User: The target is a putative quinol monooxygenase from Undibacterium arcticum: MNKFVLLVEFQVKPDDLTQFMDLVNANAHASVADEPGCLQFDVMQTLDDPCKVVLYEVYASENAFKEHMAMPHTQSFLAAGKPLVSGQKGLPMSRKAAPPIKHG

The starting antibody Fv, numbered sequentially along each chain, is: VH: EVKLVESGGGLVQPGGSLTLSCATSGFIFSYRDMYWVRQTPEKRLEWVAYINAGGNLKYYSDAVKGRFTISRDNAKNTLFLQMSRLKSEDTAVYYCARDKGARLAYWGQGTSVTVSS VL: DVVMTQTPLSLPVSLGDQASISCRSSQSLEGSPGGIYVHWYLQKPGQSPKLLIYKVSNLASGVPDRFSGSGSGTDFTLKISRVEAEDLGVYFCSQSLQFYSVTFGGGTKLEIK

Backbone model:
């Protein structure tokens, strides 16, 4: 069964970067900890533009993503984060292959 | 283990001020939204205030709006409730609480506030 | 503005009895893809409230299976199949439709006859 994947890109206002990173890191942590259906939530910055923040989100199903959108930590992040960004786009995807992750 | 410890309660006259603290440990405080809830002498539980993880989003019940200020110091893992213009109706045990997936799964032991002449 | 109405206010029981506590909301709490955010707390004498049941019917960690929760729409119920001494205290239902607030019922005191 394919997982529901969302790739989200934010363009963060430079003066607000620290605040945005605190908010998105809190949301990422709460999502993985509190949602059985949130399987992975990576927060990344591009190397050549630290104000470009990219999220890689993996959900067990599209319904699990809808549950995520209803969560207080998600709604809190959306309300507090929106004024800190100048642009946002999302790309929903179906994950077709995921080889096992190696651990040390 | 998650630990929440309230302090700063006491006896205060009507119109007075008091600041409550909640010391936290056992989780990354800066990642969690926080709540104040109070229990009246009649044993009713009432939501008082909310602050998001970043401290830039705050909400208050109508009963305390304009008189209470919620704040946090993420470097010191501490939540605060600054109370002013206190009324007898504010007499309660005050709890700090942490959300887990749309429920208040973690509560402190409470600190007592008595507003009395 | 959601009101949670809890009945009865006091529930005297003998040990081993079945107990049932009702909670009614002033508006439907359905509609979220995340489910229904109705929760139950137990406050034992001298203690802070402790989460017992979340999202209508899910037992919190360590809660024995003699507790159950059910309901939909505006009507929610907590049941104890066989009351034990450790179950005595005040039960509160709650709802958290808005992410920043919580509304509690007035409480039900479970006590020995």
């Amino acid at each position: 069964m394919n997982k529901f994947v969302l790739l989200v890109e934010f363009q963060v206002k430079p003066d607000d970067l620290t605040q945005f990173m605190d908010l998105v890191n809190a949301n990422a942590h709460a999502s993985v900890a509190d949602e059985p259906g949130c399987l992975q939530f990576d927060v990344m910055q591009t190397l050549d533009d630290p104000c470009k923040v990219v999220l890689y989100e993996v959900y067990a199903s599209e319904n699990a993503f809808k549950e995520h959108m209803a969560m207080p930590h998600t709604q809190s992040f959306l309300a507090a984060g929106k004024p800190l960004v100048s642009g946002q786009k999302g790309l929903p995807m179906s994950r077709k292959a995921a080889p096992p992750i190696k651990h040390g | 283990e998650v630990k929440l410890v309230e302090s700063g309660g006491g006896l205060v006259q009507p119109g007075g001020s008091l600041t409550l603290s909640c010391a936290t440990s056992g989780f990354i405080f800066s990642y969690r939204d926080m709540y104040w809830v109070r229990q009246t002498p009649e044993k009713r539980l009432e939501w008082v205030a909310y602050i998001n993880a970043g401290g830039n989003l705050k909400y208050y019940s109508d009963a305390v709006k304009g008189r209470f200020t919620i704040s946090r110091d993420n470097a010191k893992n501490t939540l605060f409730l600054q109370m002013s213009r206190l009324k007898s109706e504010d007499t309660a045990v005050y709890y700090c609480a942490r959300d887990k997936g749309a429920r208040l799964a973690y509560w402190g032991q409470g600190t007592s506030v008595t507003v009395s002449s | 503005d959601v009101v949670m109405t809890q009945t009865p206010l006091s529930l005297p029981v003998s040990l081993g009895d079945q107990a049932s506590i009702s909670c009614r909301s002033s508006q439907s709490l359905e509609g979220s893809p995340g489910g229904i955010y109705v929760h139950w707390y137990l406050q034992k004498p001298g203690q802070s409230p402790k989460l017992l049941i979340y999202k209508v019917s899910n037992l919190a960690s360590g809660v024995p299976d003699r507790f159950s929760g059910s309901g939909s729409g505006t009507d929610f119920t907590l049941k104890i199949s066989r009351v034990e001494a450790e179950d005595l205290g005040v039960y509160f239902c709650s709802q958290s439709l808005q992410f920043y607030s919580v509304t509690f019922g007035g409480g039900t005191k479970l006590e020995i006859k």

All structures here, and all gains or losses in binding, are computed estimates rather than measurements.

What does VH Asp33Val do?

Advisor: Predicted binding is much weaker. In CDR-H1, Asp33 hydrogen-bonds to Ser76 on a target helix. Valine cannot make that bond, which may explain why the mutant has no reliable binding pose. The starting design remains the template.

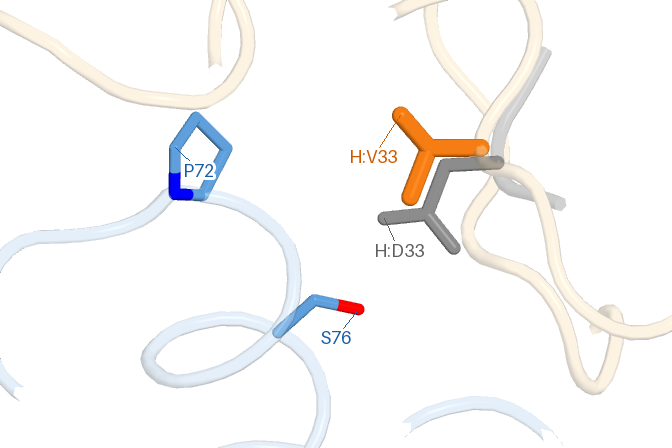
VH Asp33Val is overlaid on the template's pose near target Pro72 and Ser76, with the old side chain gray, the new one orange and target residues blue. In every panel, a dashed line is a polar contact in that particular model; only those that persist from model to model count as bonds in the text.

User: What about VH Asp33Tyr with VH Lys100Asn?

Advisor: The pair is predicted to destabilize the complex greatly and is dropped. Tyrosine puts a bulky ring where Asp33 bonds to target Ser76, while asparagine removes a positive charge in CDR-H3 that grazes target Ala33 and Asp34. No dependable pose emerges, and either mutation could be responsible.

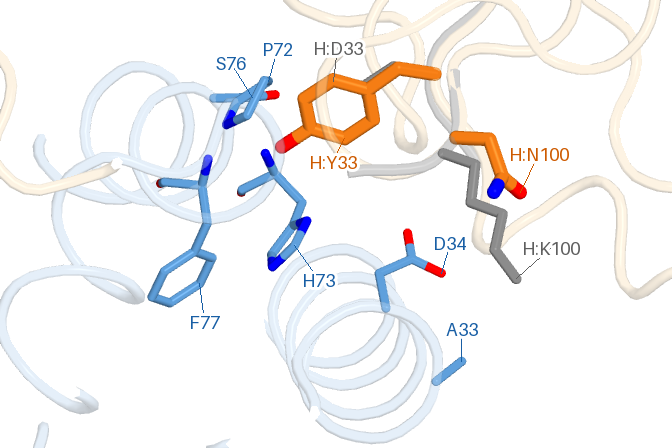
VH Asp33Tyr and Lys100Asn are overlaid on the template's pose near target Ala33, Asp34 and Ser76.

User: And VH Asn56Ser with VH Ala102Pro?

Advisor: Predicted binding is stronger, so this mutant becomes the template. In CDR-H2, Asn56 rests against target Gln19, whereas the smaller serine only brushes Gln19, Leu23 and Ala80. In CDR-H3, proline keeps alanine's contact with target Pro72 and adds Met71, and VL Tyr37 now meets target Ala70. Proline may suit this nonpolar patch and stiffen the loop, though neither mutation is tested alone.

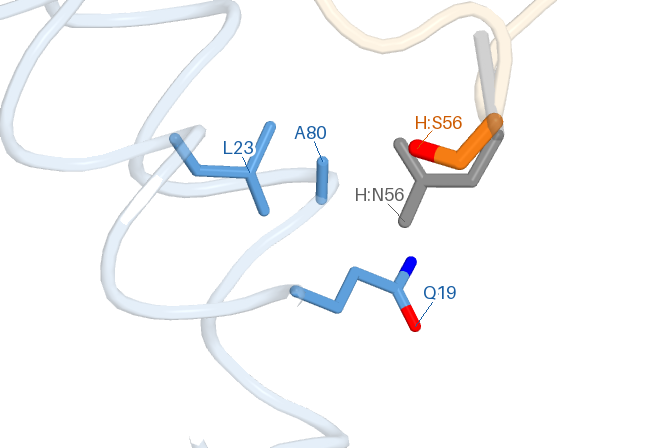
VH Asn56Ser is shown with target Gln19, Leu23 and Ala80.

User: How does VH Ala53Asp with VH Lys100Arg fare?

Advisor: It is predicted to bind far more weakly, and the template stays. Ala53 in CDR-H2 lightly touches target Ala26, as Lys100 does target Asp34, but the mutant cannot be placed reliably. Arginine preserves the positive charge, while aspartate brings a new charge beside a nonpolar residue. That could be costly, although the two effects cannot be separated.

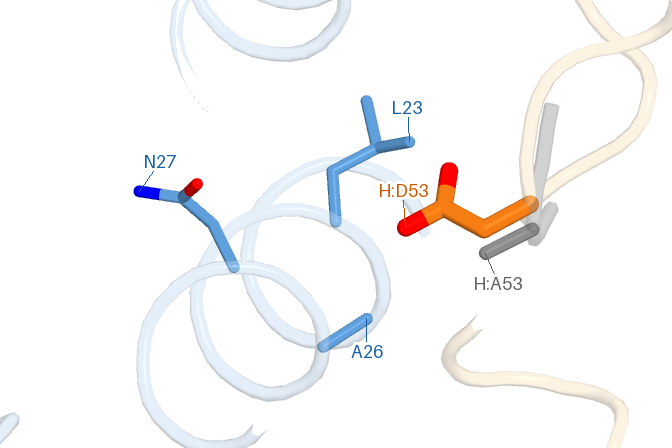
VH Ala53Asp is shown with target Leu23, Ala26 and Asn27.

User: What happens with VH Arg32Tyr?

Advisor: Predicted binding weakens sharply, so arginine stays. From CDR-H1, it lies against target Ala30 and forms a salt bridge with target Asp34. Neutral tyrosine cannot replace that charge pairing, a likely reason the pose becomes uncertain.

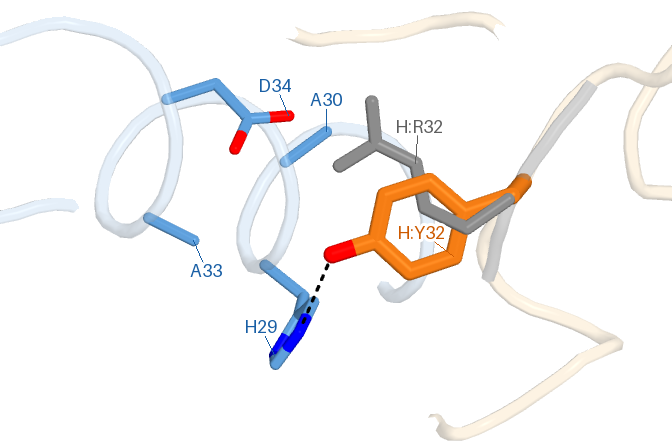
VH Arg32Tyr is shown with target His29, Ala30, Ala33 and Asp34.

User: What about VH Leu57Ile?

Advisor: This mutation is predicted to destabilize the complex severely and is not kept. Leu57 in CDR-H2 covers target Ala79 and Ala80, while isoleucine yields no convincing pose. The two are equally large and similarly hydrophobic, so shape probably matters: isoleucine branches closer to the backbone and may fit this helix surface poorly.

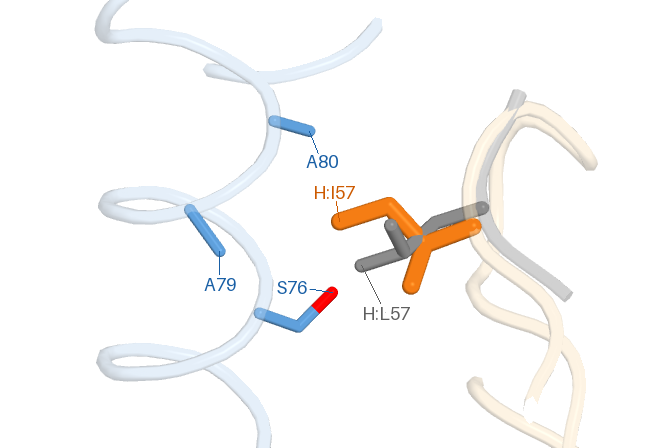
VH Leu57Ile is shown with target Ser76, Ala79 and Ala80.

User: And VH Lys100Glu?

Advisor: Predicted binding is far weaker, and the template keeps its lysine. Although Lys100 only skims target Asp34, glutamate would place a negative charge beside that acidic residue. Repulsion could account for the lack of a settled pose.

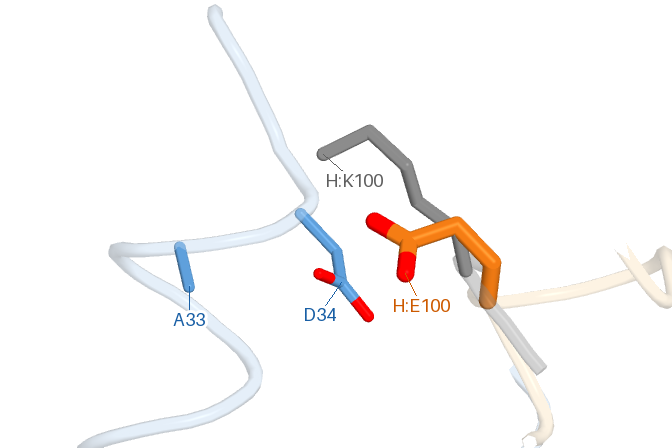
VH Lys100Glu is overlaid on the template's pose near target Ala33 and Asp34.

User: What does VL Phe99Leu do?

Advisor: It is predicted to destabilize the complex greatly, so phenylalanine is retained. This CDR-L3 ring lies across target Pro72, Gln75 and Ser76. With leucine, no trustworthy pose is found, perhaps because a smaller, branched side chain cannot cover the same stretch of helix.

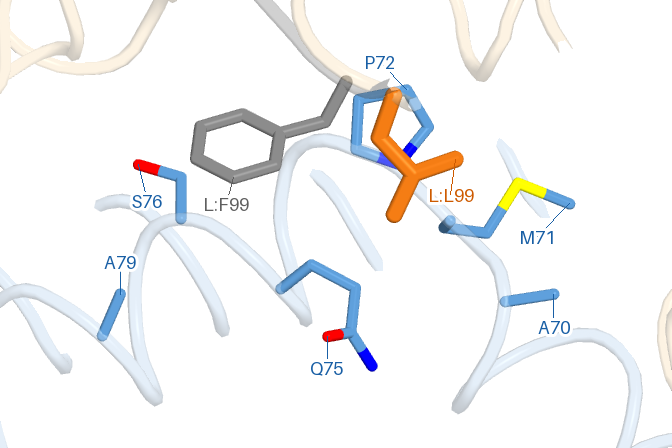
VL Phe99Leu is shown with target Pro72, Gln75 and Ser76.

User: How about VH Tyr35Arg with VH Leu57Phe?

Advisor: Predicted binding is much weaker, and both are discarded. Tyr35 in CDR-H1 has no consistent contact with the target, though a charge there might disturb the antibody's own packing. Phenylalanine may be too bulky for leucine's place against target Ala79 and Ala80. The pose is unresolved, as is each mutation's share in the loss.

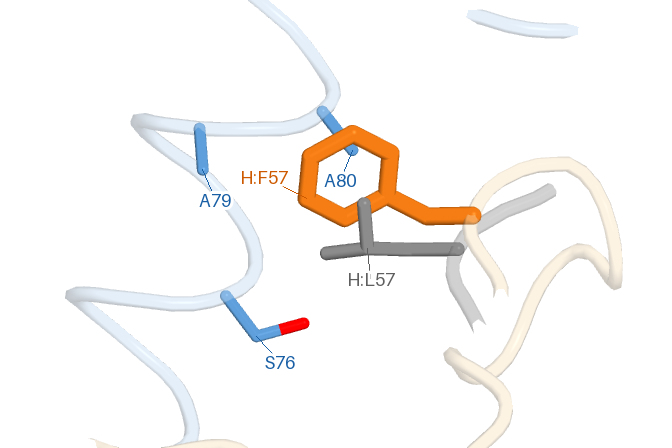
VH Leu57Phe is shown with target Ser76, Ala79 and Ala80.

User: And VH Leu57Ile with VH Gly101Asn?

Advisor: Together they are predicted to destabilize the complex severely, leaving the template unchanged. Leu57 sits on target Ala79 and Ala80, and the backbone of Gly101 in CDR-H3 hydrogen-bonds to target Asp34. The mutant has no clear pose. A side chain at 101 might crowd that close approach, but Leu57Ile alone already causes a large predicted loss, so asparagine's effect is unknown.

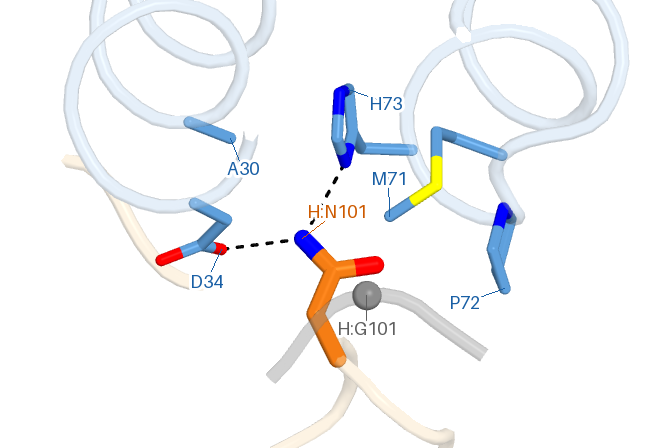
VH Gly101Asn is shown with target Ala30, Asp34 and Pro72.

User: What about VH Asp33Gln with VH Leu57Pro?

Advisor: Predicted binding falls steeply, and neither is carried forward. Glutamine can hydrogen-bond, but it is longer than Asp33 and uncharged, so it may not meet target Ser76 in the same way. Proline lacks leucine's reach toward target Ala79 and Ala80 and constrains the backbone. Either could explain the absence of a credible pose.

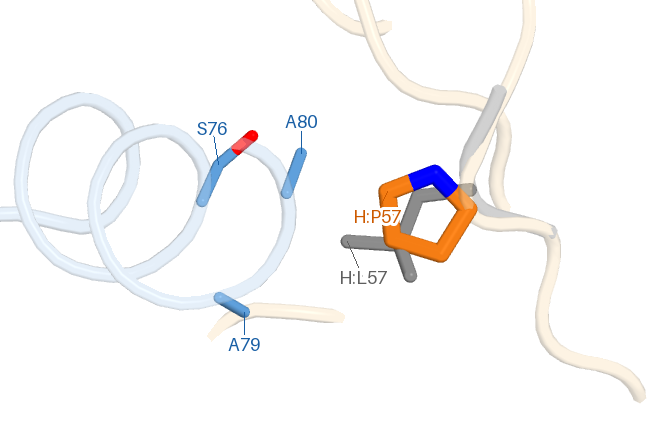
VH Leu57Pro is overlaid on the template's pose near target Ser76, Ala79 and Ala80.

User: How does VH Asn52Tyr fare?

Advisor: The complex is predicted to be far less stable, so asparagine remains. Asn52 in CDR-H2 makes glancing contact with target Leu23, Ser76 and Ala80. Tyrosine leaves the pose in doubt, suggesting that there is too little room for a large ring between these residues.

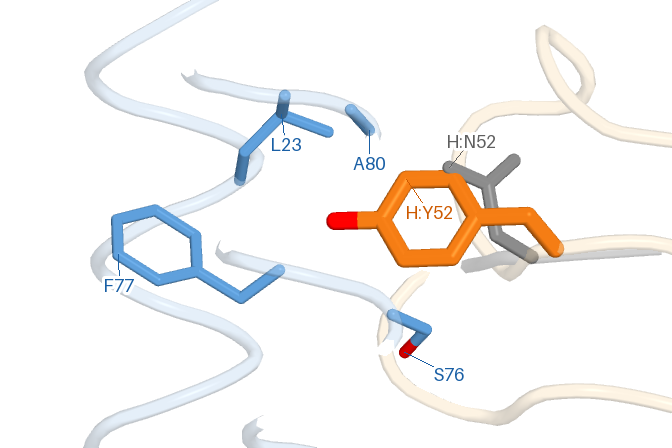
VH Asn52Tyr is shown with target Leu23, Ser76, Phe77 and Ala80.

User: What happens with VL Tyr37Phe and VL Gln98Lys?

Advisor: The pair is predicted to stabilize the complex and gives a new template. In CDR-L1, Tyr37 leans on target Ala70 and hydrogen-bonds to its backbone. Phenylalanine gives up that bond but packs against both Ala70 and Met71, a nonpolar spot that may suit it. Neither glutamine nor lysine at 98 in CDR-L3 contacts the target steadily, yet an indirect contribution is possible, so the credit stays with the pair.

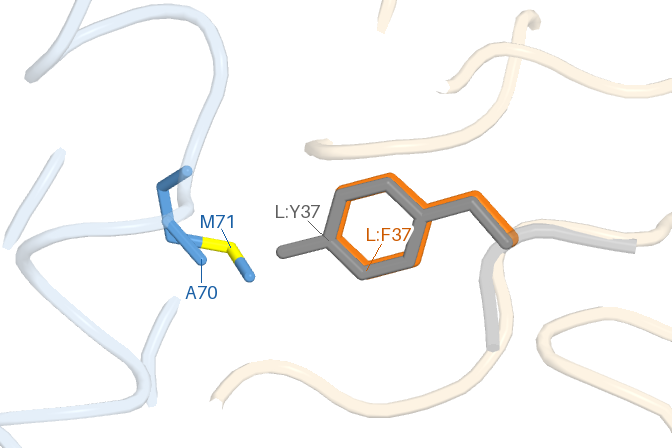
VL Tyr37Phe is shown with target Ala70 and Met71.

User: And VH Asp99Asn?

Advisor: Predicted binding is much stronger, and this mutant becomes the template. Asp99 in CDR-H3 just brushes target Pro72, and asparagine brushes both Pro72 and Asp34. The larger change is next door, where VH Lys100 gains a salt bridge to target Asp34 and a hydrogen bond to the backbone of target Ala33. Removing a negative charge while keeping nearly the same shape may ease repulsion from Asp34 and free the lysine to engage it.

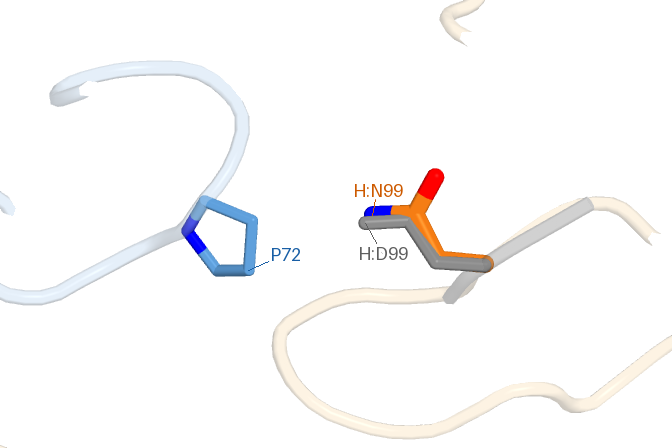
VH Asp99Asn is shown with target Pro72.

User: What about VH Tyr31Gln with VH Lys100Tyr?

Advisor: Predicted binding is weaker, so the template stands. In CDR-H1, Tyr31 spans target Asn25, Ala26 and His29. Glutamine keeps the Ala26 and His29 contacts and adds a hydrogen bond to His29, but loses Asn25. Tyrosine at 100 still bonds to the backbone of target Ala33 and rests on Asp34, without the salt bridge. The new bond apparently does not repay these losses, though which matters more is unclear.

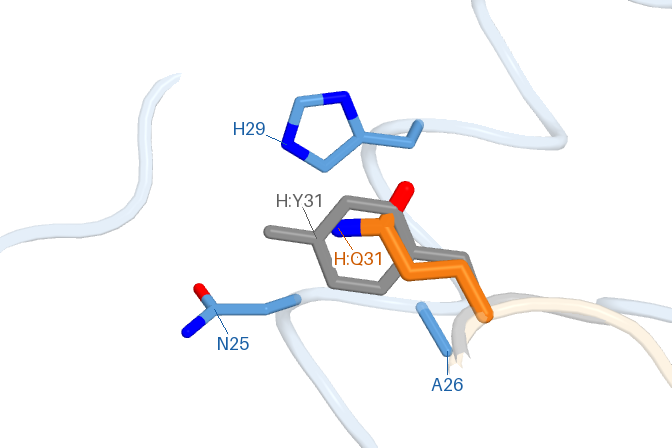
VH Tyr31Gln is shown with target Asn25, Ala26 and His29.

User: And VH Tyr31Asn with VH Lys100Glu?

Advisor: These are predicted to destabilize the complex greatly and are not adopted. Asparagine is probably too short to match tyrosine's coverage of target Asn25, Ala26 and His29, and glutamate would face target Asp34 with a like charge where lysine forms a salt bridge. No reliable pose results. Lys100Glu alone causes a large predicted loss on an earlier template, so it may be enough here too.

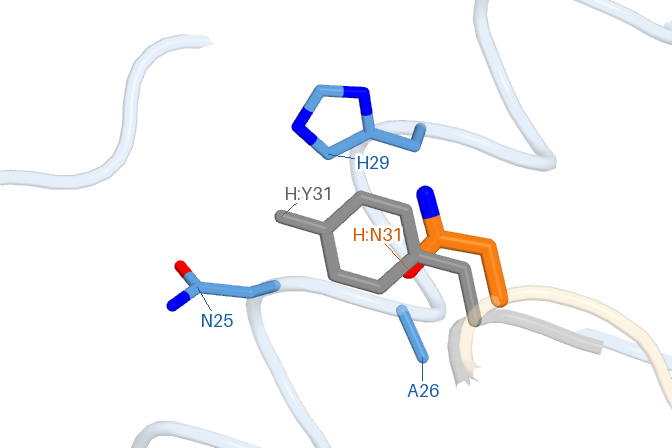
VH Tyr31Asn is overlaid on the template's pose near target Asn25, Ala26 and His29.

User: Which design is best overall?

Advisor: The best carries VH Asn56Ser, Asp99Asn and Ala102Pro with VL Tyr37Phe and Gln98Lys. Its predicted binding is far stronger than the starting design's, and its interface is modelled with confidence. Its sequence is: VH: EVKLVESGGGLVQPGGSLTLSCATSGFIFSYRDMYWVRQTPEKRLEWVAYINAGGSLKYYSDAVKGRFTISRDNAKNTLFLQMSRLKSEDTAVYYCARNKGPRLAYWGQGTSVTVSS VL: DVVMTQTPLSLPVSLGDQASISCRSSQSLEGSPGGIFVHWYLQKPGQSPKLLIYKVSNLASGVPDRFSGSGSGTDFTLKISRVEAEDLGVYFCSQSLKFYSVTFGGGTKLEIK

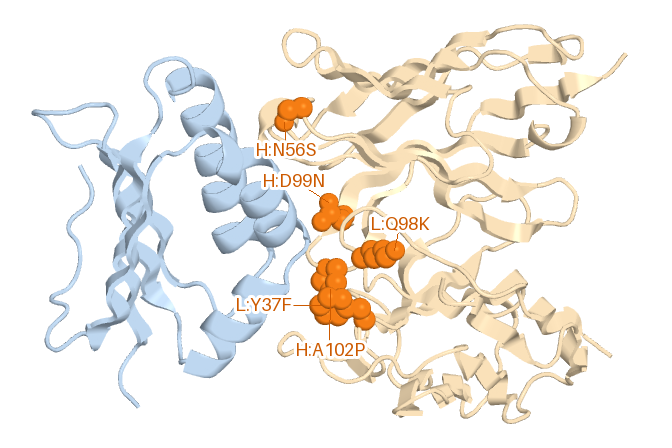
The final complex has the target in pale blue, the binder in pale orange and the side chains that differ from the start as orange spheres.

User: What does this target want from a binder?

Advisor: Around target Asp34, the predictions favor positive charge from VH Arg32 and Lys100, with neutral asparagine at VH 99 and the backbone bond from VH Gly101. At target Ser76, they favor hydrogen bonding from VH Asp33, joined by VH Tyr50, which is never varied.

Elsewhere they favor closely fitted, largely nonpolar side chains: VL Phe99 across target Pro72, Gln75 and Ser76, and VH Leu57 on target Ala79. With less certainty, since the evidence comes from paired mutations, they support VH Pro102 and VL Phe37 on the target's Ala70 to Pro72 patch and VH Tyr31 along target Asn25, Ala26 and His29. VL Pro33, also untested, rests on target Lys66.

The predictions disfavor acidic residues at VH 99 and 100, loss of the charge at VH 32, replacement of VH Asp33 and a bulky ring at VH 52. Even conservative swaps are costly in the models at VH Leu57 and VL Phe99, where the target appears to need a particular shape as well as hydrophobicity.